Mutating a minibinder against a protein adenylyltransferase

A leucine on one helix of the target, a protein adenylyltransferase, lay beneath four side chains of a 63-residue, three-helix minibinder. All structures and binding effects described here were predicted by computation, and none was measured.

Target sequence: MDFNINTWMKGYLDGLKALFASRLQFVGLQGSYCRGEATVNSDIDAVVILDQVTPGDLKAYGAMLDTLPNREKVCGFISGRQELLNWERSDLFQFYHDTTPVLGSIDFLLPQIDHEDIHRAIRIGACNIYHLCGHNMVHEKDVDILKNLYKSAAFTVQAVYYDQTRAYLKQKEELIPLLQPPEREILQTVINLKQQPNMAQTEFEQFSALLFNWAAGLIIEYKTE

Starting binder: MTEEERERLLEVIDKFRYMISYFFHGGGMLSYFQLRILIDSISELAEVPMRDTYRLVFRLFAR

The two are predicted to dock like this:
């Protein structure tokens, strides 16, 4: 029988409501289910926000999860309201935009995120990609590592586009025609590599150089002022 | 987690060893979002659920 996320979420919500009642402020989905990229084998990145979270709450939550089907696929995020409001803001930016609401809203997070937080998200992504891409080019020269770095780069492209337009587009195919070089080429490569089982050595070198140079440019463009 | 799944997972973890170390012990910033991207990628490539992937990665790299 095929897994149905909507049926699973109903049982999850029923369990949460029974356990937490009015303390339950938000329930959502992140990850591939949020981005429309889920497959039958995708993990369930569930999000729950309570008024506050104690260790006892975590124990009760875990016990409730143990009663659900597909427990082995369940991952995600649980937090109290105040901890999330004060979360590291560049991470919060990406958290907010990679979440689809199921119950309630997290729009109260938006005022917490300013221009500097978005720039920091871009810088962190660029620095990590620059270092890891360069390291891979010198040492491992591994195609799967490169594909992972492009997957990470897609989130940085979305942040760059958001910085310019204040629009966040989760769907890569919808975003590509709206981008300019070099972001367009980066995101197109993300899609192409997902479909590509093999990569010639010259392709590896070309895609690596493209990614490395893009990350280098971002670091300089989004430098701390 | 079956023995076959464990073998696939260990193979992928070994491939990503430097990247995992960079985030866990080095100059990388391990945030909720970055951790989720990393674990999701390893899990997807190994065809093993994220829960098992978190467990093994943390057991091998967390101190």
């Amino acid at each position: 029988m095929d897994f149905n996320i909507n049926t699973w979420m109903k049982g999850y919500l029923d369990g949460l409501k029974a356990l937490f009642a009015s303390r339950l402020q938000f329930v959502g989905l992140q990850g591939s289910y949020c981005r429309g990229e889920a497959t039958v084998n995708s993990d369930i990145d569930a999000v729950v926000i309570l008024d506050q979270v104690t260790p006892g709450d975590l124990k009760a939550y875990g016990a409730m999860l143990d009663t659900l089907p597909n427990r082995e696929k369940v991952c995600g995020f649980i937090s109290g309201r105040q901890e999330l409001l004060n979360w590291e803001r560049s991470d919060l930016f990406q958290f907010y935009h990679d979440t689809t609401p199921v119950l309630g809203s997290i729009d109260f997070l938006l005022p917490q995120i300013d221009h500097e937080d978005i720039h920091r998200a871009i810088r962190i992504g660029a620095c990590n990609i620059y270092h890891l891409c360069g390291h891979n080019m010198v040492h491992e020269k591994d195609v799967d590592i490169l594909k992972n770095l492009y997957k990470s780069a897609a989130f940085t492209v979305q942040a760059v586009y958001y910085d310019q337009t204040r629009a966040y587009l989760k769907q890569k195919e919808e975003l590509i025609p709206l981008l300019q070089p070099p972001e367009r080429e980066i995101l197109q490569t993300v899609i192409n590599l997902k479909q590509q089982p093999n990569m010639a050595q010259t392709e590896f070198e070309q895609f690596s150089a493209l990614l490395f140079n893009w990350a280098a440019g971002l670091i300089i463009e989004y430098k701390t002022e | 987690m079956t023995e076959e799944e464990r073998e696939r997972l260990l193979e992928v973890i070994d491939k990503f060893r430097y990247m995992i170390s960079y985030f866990f012990h080095g100059g990388g910033m391990l945030s909720y979002f970055q951790l989720r991207i990393l674990i999701d990628s390893i899990s997807e490539l190994a065809e093993v659920p994220m829960r098992d992937t978190y467990r093994l990665v943390f057991r091998l790299f967390a101190r």

That leucine, target L132, was covered by Y18, M19, Y22 and F23 of the binder's first helix. The second helix presented Y32 and F33 near target F95 and F155, and R36 near several charged residues. The third touched target D43 through M50. Each trial mutated the incumbent, the best binder so far, and was compared with it.

1. M29→E changed a loop residue resting on target I124, and D40→E lengthened an acid paired with target K151 but close to target D43. Predicted affinity rose, and both mutations were kept. E29 retained I124 and added a backbone hydrogen bond to target N128, while E40 paired with target R35. Relief of repulsion from D43 may have helped, though neither mutation was tested alone.

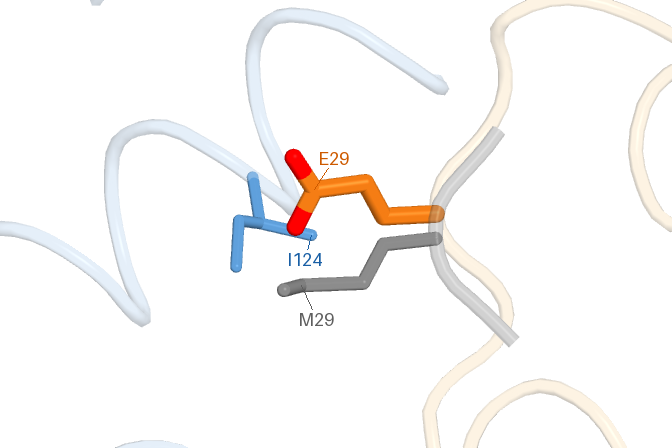
Binder M29→E beside target I124, with the old side chain gray, the new one orange and the target blue. These views use one predicted model apiece and draw its polar contacts as dashes; the text goes by what most predictions agree on, which may be fewer bonds.

2. M19→Y, R36→L and E40→M replaced a methionine nestled against target L132, N148 and L149, an arginine bonded to target Q30 and D45, and the partner of target R35. The variant was predicted to bind more weakly. Y19 found hydrogen bonds to target N136 and E140, but L36 made no lasting contact and M40 only grazed R35. The lost interactions probably outweighed the new ones.

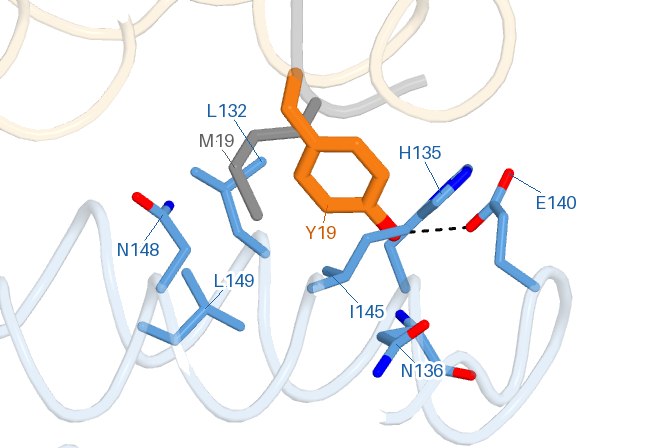
Binder M19→Y among target L132, N136, E140, N148 and L149.

3. E29→R reversed the charge beside target I124, E40→L removed the acid facing target R35, and P49→A changed a loop proline skimming target N41. Predicted affinity fell sharply. The binder could not be placed reliably on the target, so no contacts explained the loss.

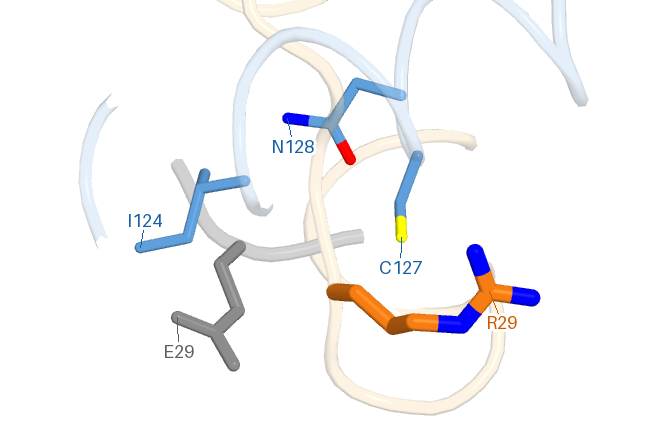
Binder E29→R, laid onto the earlier design's pose, near target I124, C127 and N128.

4. E29→Q altered the contact with target I124, E47→Y a loop residue grazing target N41, and M50→L a residue that lay against target S42 and D43 and shared a backbone hydrogen bond with N41. Much weaker binding was predicted. Q29 lost its bond to target N128, Y47 found no steady partner, and L50 exchanged N41 and S42 for target C75. Either lost anchor could have mattered.

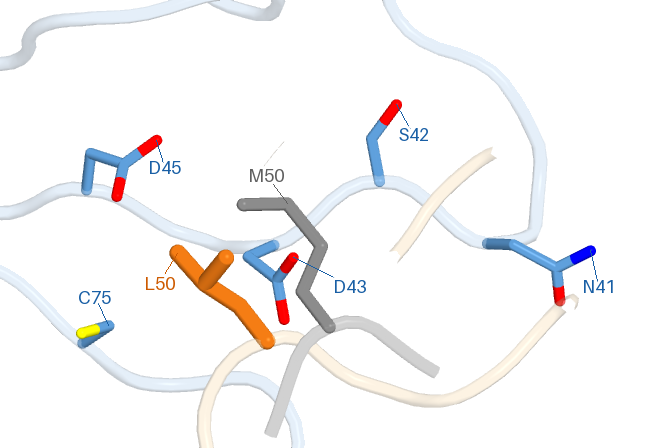
Binder M50→L near target N41, S42, D43 and C75.

5. Y22→H replaced a ring spanning target N128, H131 and L132, alongside S31→D at the edge of target D91 and L45→Q against target D144. Together they were predicted to diminish binding greatly. H22 still hydrogen-bonded to N128 but left H131, and Q45 bonded to D144. Reduced ring coverage and repulsion between binder D31 and target D91 were plausible causes.

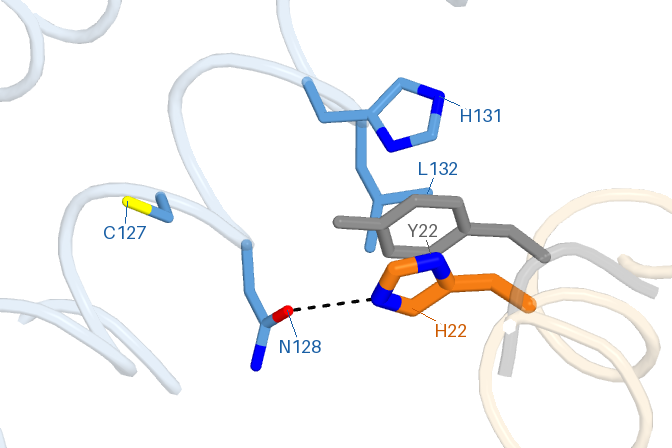
Binder Y22→H beside target N128, H131 and L132.

6. Y22→L changed the same ring, E44→W removed a salt bridge to target K151, and M50→K put a charge beside target S42 and D43. This design was predicted to bind far worse. L22 touched only target H131 and W44 had no stable contact. These losses apparently exceeded any benefit from K50 pairing with target D45.

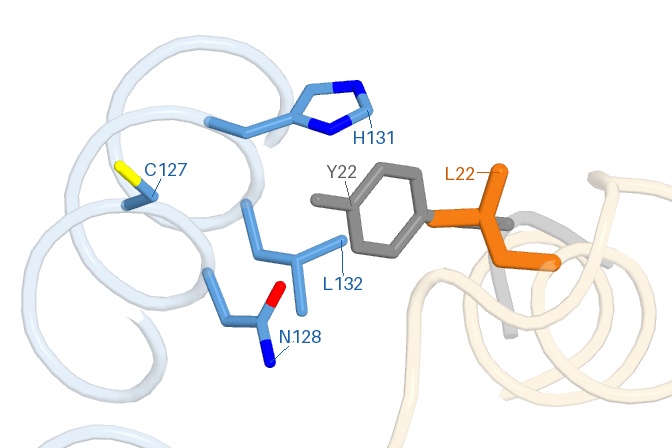
Binder Y22→L beside target N128, H131 and L132.

7. F23→L shrank a side chain on target N128 and L132, Q34→E changed a hydrogen-bond partner of N128, and R55→E reversed a charge with no steady target contact. The set was predicted to strengthen binding and entered the incumbent. L23 kept L132 and binder F33 gained target F155, although binder Y22 and E34 both lacked the earlier bonds to N128. The helices may have seated better, but the contacts gave no clear explanation.

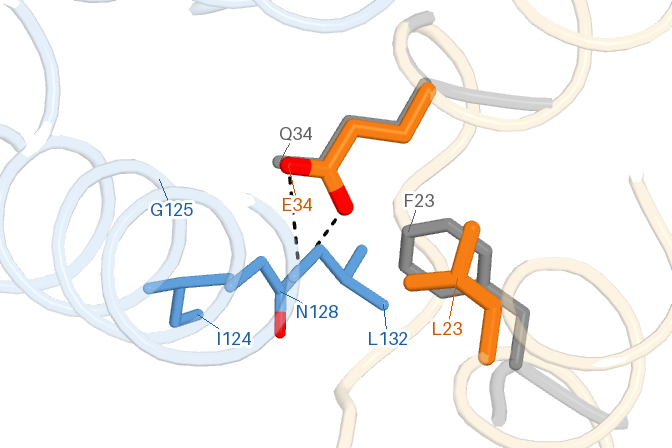
Binder F23→L and Q34→E near target I124, N128 and L132.

8. F16→L trimmed a ring on target D144, I145 and N148, S31→G altered a residue brushing target Q94, and R36→T shortened the arginine engaging target Q30, D45 and D98. Predicted affinity fell. L16 lost N148, G31 only skimmed target D91, and T36 reached no steady partner. Short, neutral threonine probably could not replace arginine between two acids.

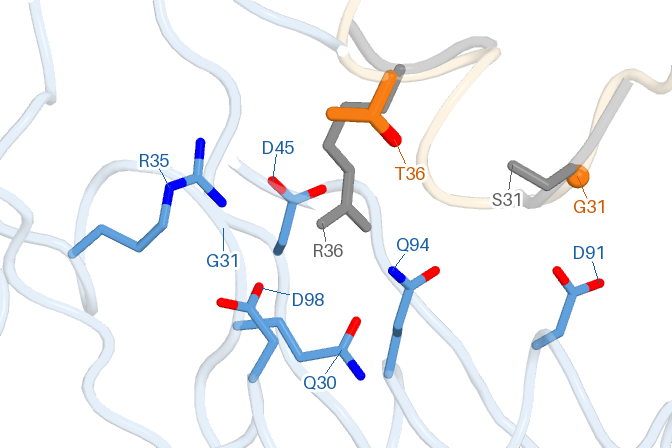
Binder R36→T and S31→G with target Q30, D45, D91, Q94 and D98.

9. L23→P, E40→D and M50→Y changed residues touching target L132, R35 and the N41–D43 loop, respectively. The result was predicted to bind worse. D40 kept its salt bridge, but P23 left L132 and Y50 retained only the backbone bond to N41. Lost packing was a likely cost, and proline may also have strained the first helix.

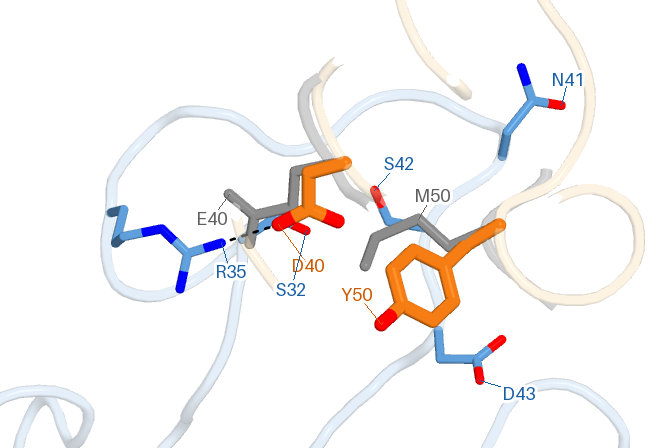
Binder E40→D and M50→Y near target R35, N41, S42 and D43.

10. R36→L removed the arginine between target D45 and D98, I37→V shortened a residue on target K151 and F155, and L38→R changed one grazing target N148. The mutations were predicted to weaken binding. V37 kept both neighbours and R38 made only glancing contacts, while L36 disengaged. The missing arginine was again a likely cause.

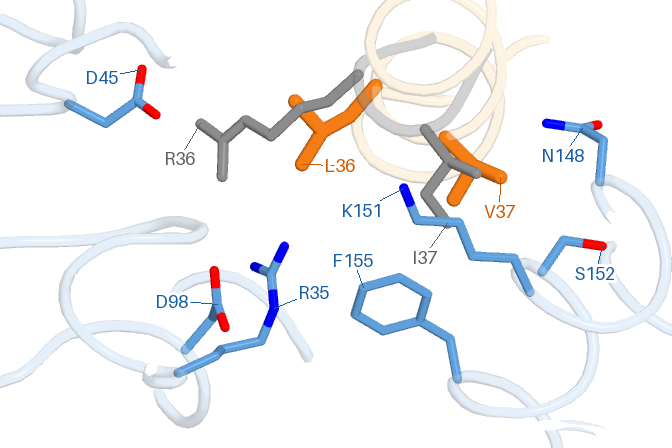
Binder I37→V and R36→L with target D45, D98, K151 and F155.

11. S31→T added a methyl group to the loop residue brushing target Q94, while L60→K and F61→Y changed third-helix positions outside the interface. The variant was predicted to bind more tightly and became the incumbent. T31 settled against target I124, and binder Y32 gained a hydrogen bond to target D98. Better loop packing was plausible, although the other two mutations may have contributed.

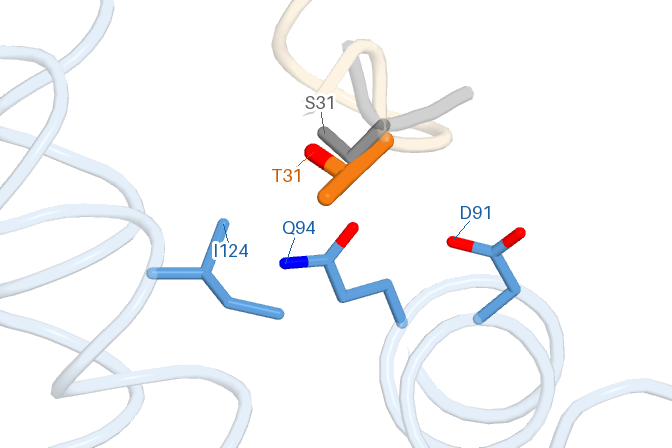
Binder S31→T among target D91, Q94 and I124.

12. F33→M replaced the ring against target Q94, D98 and F155, with L45→F on target D144 and E47→R near target N41. A fall in predicted affinity followed. M33 touched target F95 instead of F155, F45 stayed on D144, and R47 had no lasting partner. Losing the aromatic pairing with F155 may have been costly.

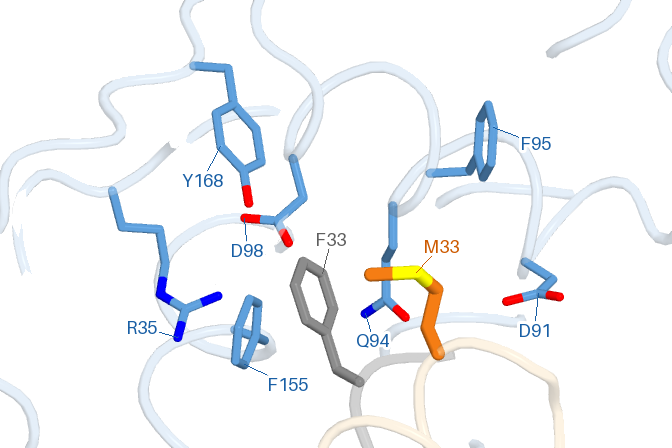
Binder F33→M among target Q94, F95, D98 and F155.

13. Y32→I removed a tyrosine hydrogen-bonded to target Q30 and D98, E40→L removed the bridge to target R35, and E47→D shortened an acid near target N41. Predicted affinity was about unchanged, and the incumbent stayed. I32 made little contact and D47 still grazed N41, but L40 rested on N41, and binder E34 and I37 engaged target S152. These gains may have offset the losses.

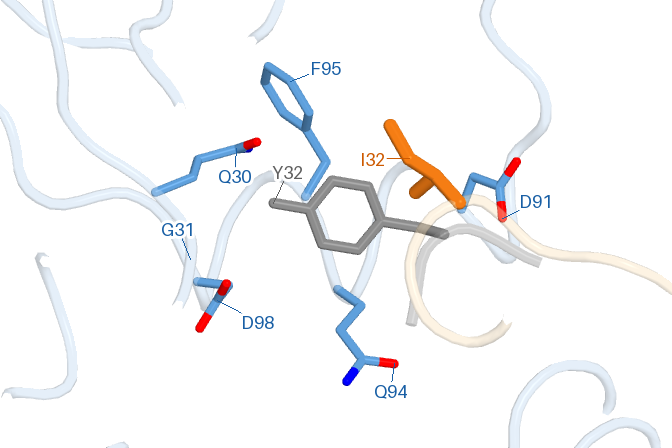
Binder Y32→I near target Q30, D91, F95 and D98.

14. E29→M restored methionine beside target I124, F33→H changed the ring on target F155, and E34→S shortened a residue skirting target N128 and S152. Predicted affinity fell steeply. M29 and H33 kept their predecessors' packing partners, while S34 had none. The contacts explained little, though polar histidine may have suited F155 poorly.

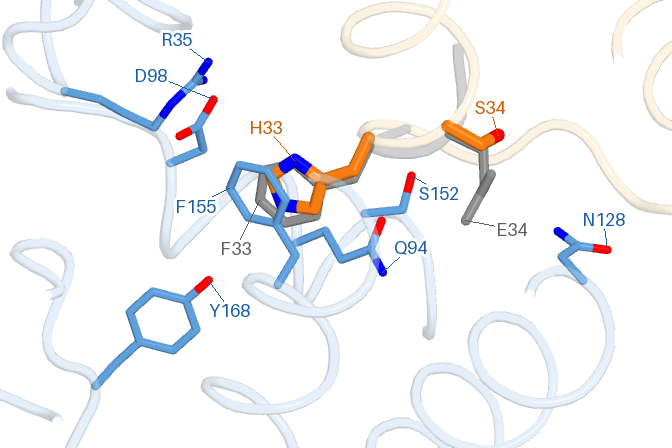
Binder F33→H and E34→S with target Q94, D98, N128, S152 and F155.

15. M19→Q put an amide where methionine met target L132, N148 and L149, while P49→S and M50→K changed residues along the target's N41–D43 loop. The combination was predicted to diminish binding. Q19 exchanged N148 and L149 for target I145, S49 made only faint contacts, and K50 again paired with target D45 while leaving N41 and S42. Either methionine may have fitted better than its polar replacement.

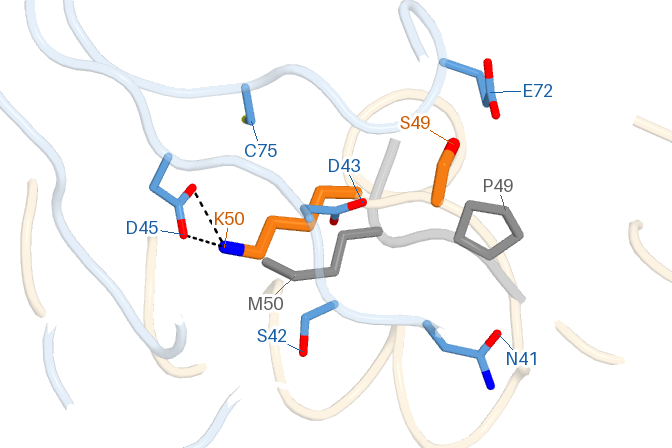
Binder M50→K and P49→S near target N41, S42, D43, D45 and E72.

16. E34→R reversed a charge near target N128 and S152, and I37→V trimmed the residue on target K151 and F155. Weaker binding was predicted. R34 reached target I124 and the backbone of target A121, while V37 kept only F155. Binder L23 and T31 also lost packing, suggesting a wider shift in the interface.

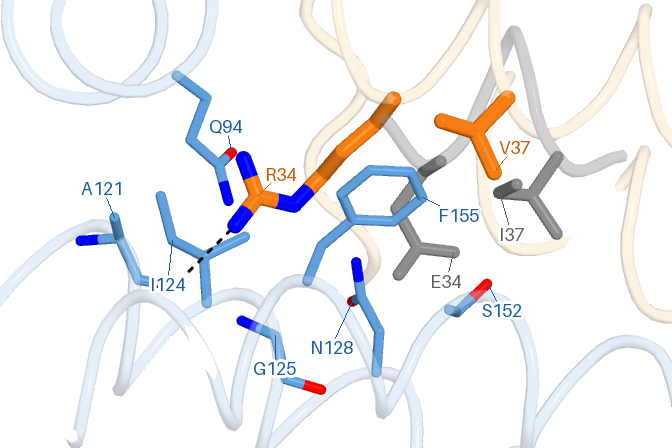
Binder I37→V and E34→R with target A121, I124, N128, S152 and F155.

17. M19→Q revisited the methionine on target L132, N148 and L149, while E29→F and T31→S changed both residues touching target I124. The design was predicted to bind worse. F29 preserved its position's contacts, but Q19 again lost N148 and L149, and S31 left I124. Reduced hydrophobic packing was the likely reason.

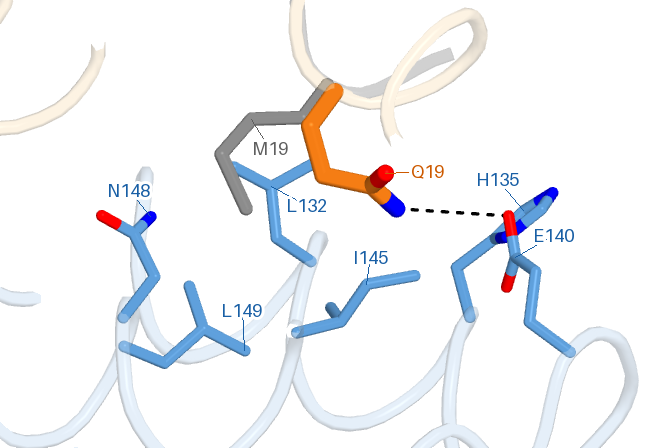
Binder M19→Q among target L132, I145, N148 and L149.

The best design overall came from trial 11 and was predicted to bind far more tightly than the start. It carried F23→L, M29→E, S31→T, Q34→E, D40→E, R55→E, L60→K and F61→Y.

Final binder: MTEEERERLLEVIDKFRYMISYLFHGGGELTYFELRILIESISELAEVPMRDTYELVFRKYAR

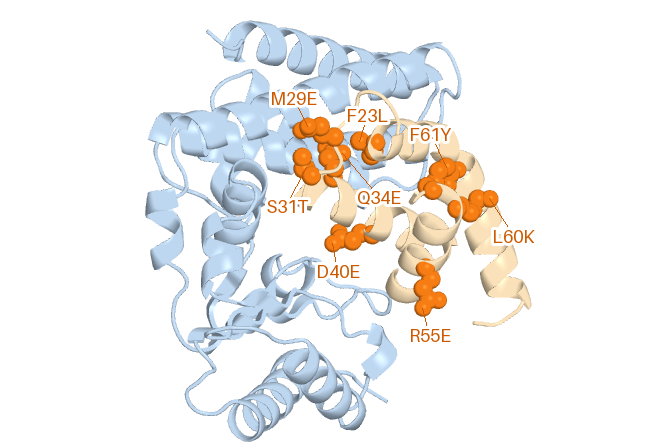
The final complex, with the target pale blue, the binder pale orange and the side chains that differ from the start as orange spheres.

Because mutations always came in groups, the preferences of individual positions remained inferences. On the binder's first helix, the predictions favored hydrophobic cover for target L132, with methionine at 19, tyrosine at 22 and leucine at 23. In the following loop they favored glutamate at 29 and threonine at 31 against target I124. Further along they favored phenylalanine at 33 and isoleucine at 37 against target F155, arginine at 36 reaching target Q30 and D45, and methionine at 50 along the target's N41–D43 loop. Binder positions 32 and 40 tolerated joint replacement despite their polar bonds. The predictions argued against removing the arginine at 36, shrinking the ring at 22, or putting polar side chains at 19, 33 or 50, even when a new hydrogen bond or salt bridge appeared.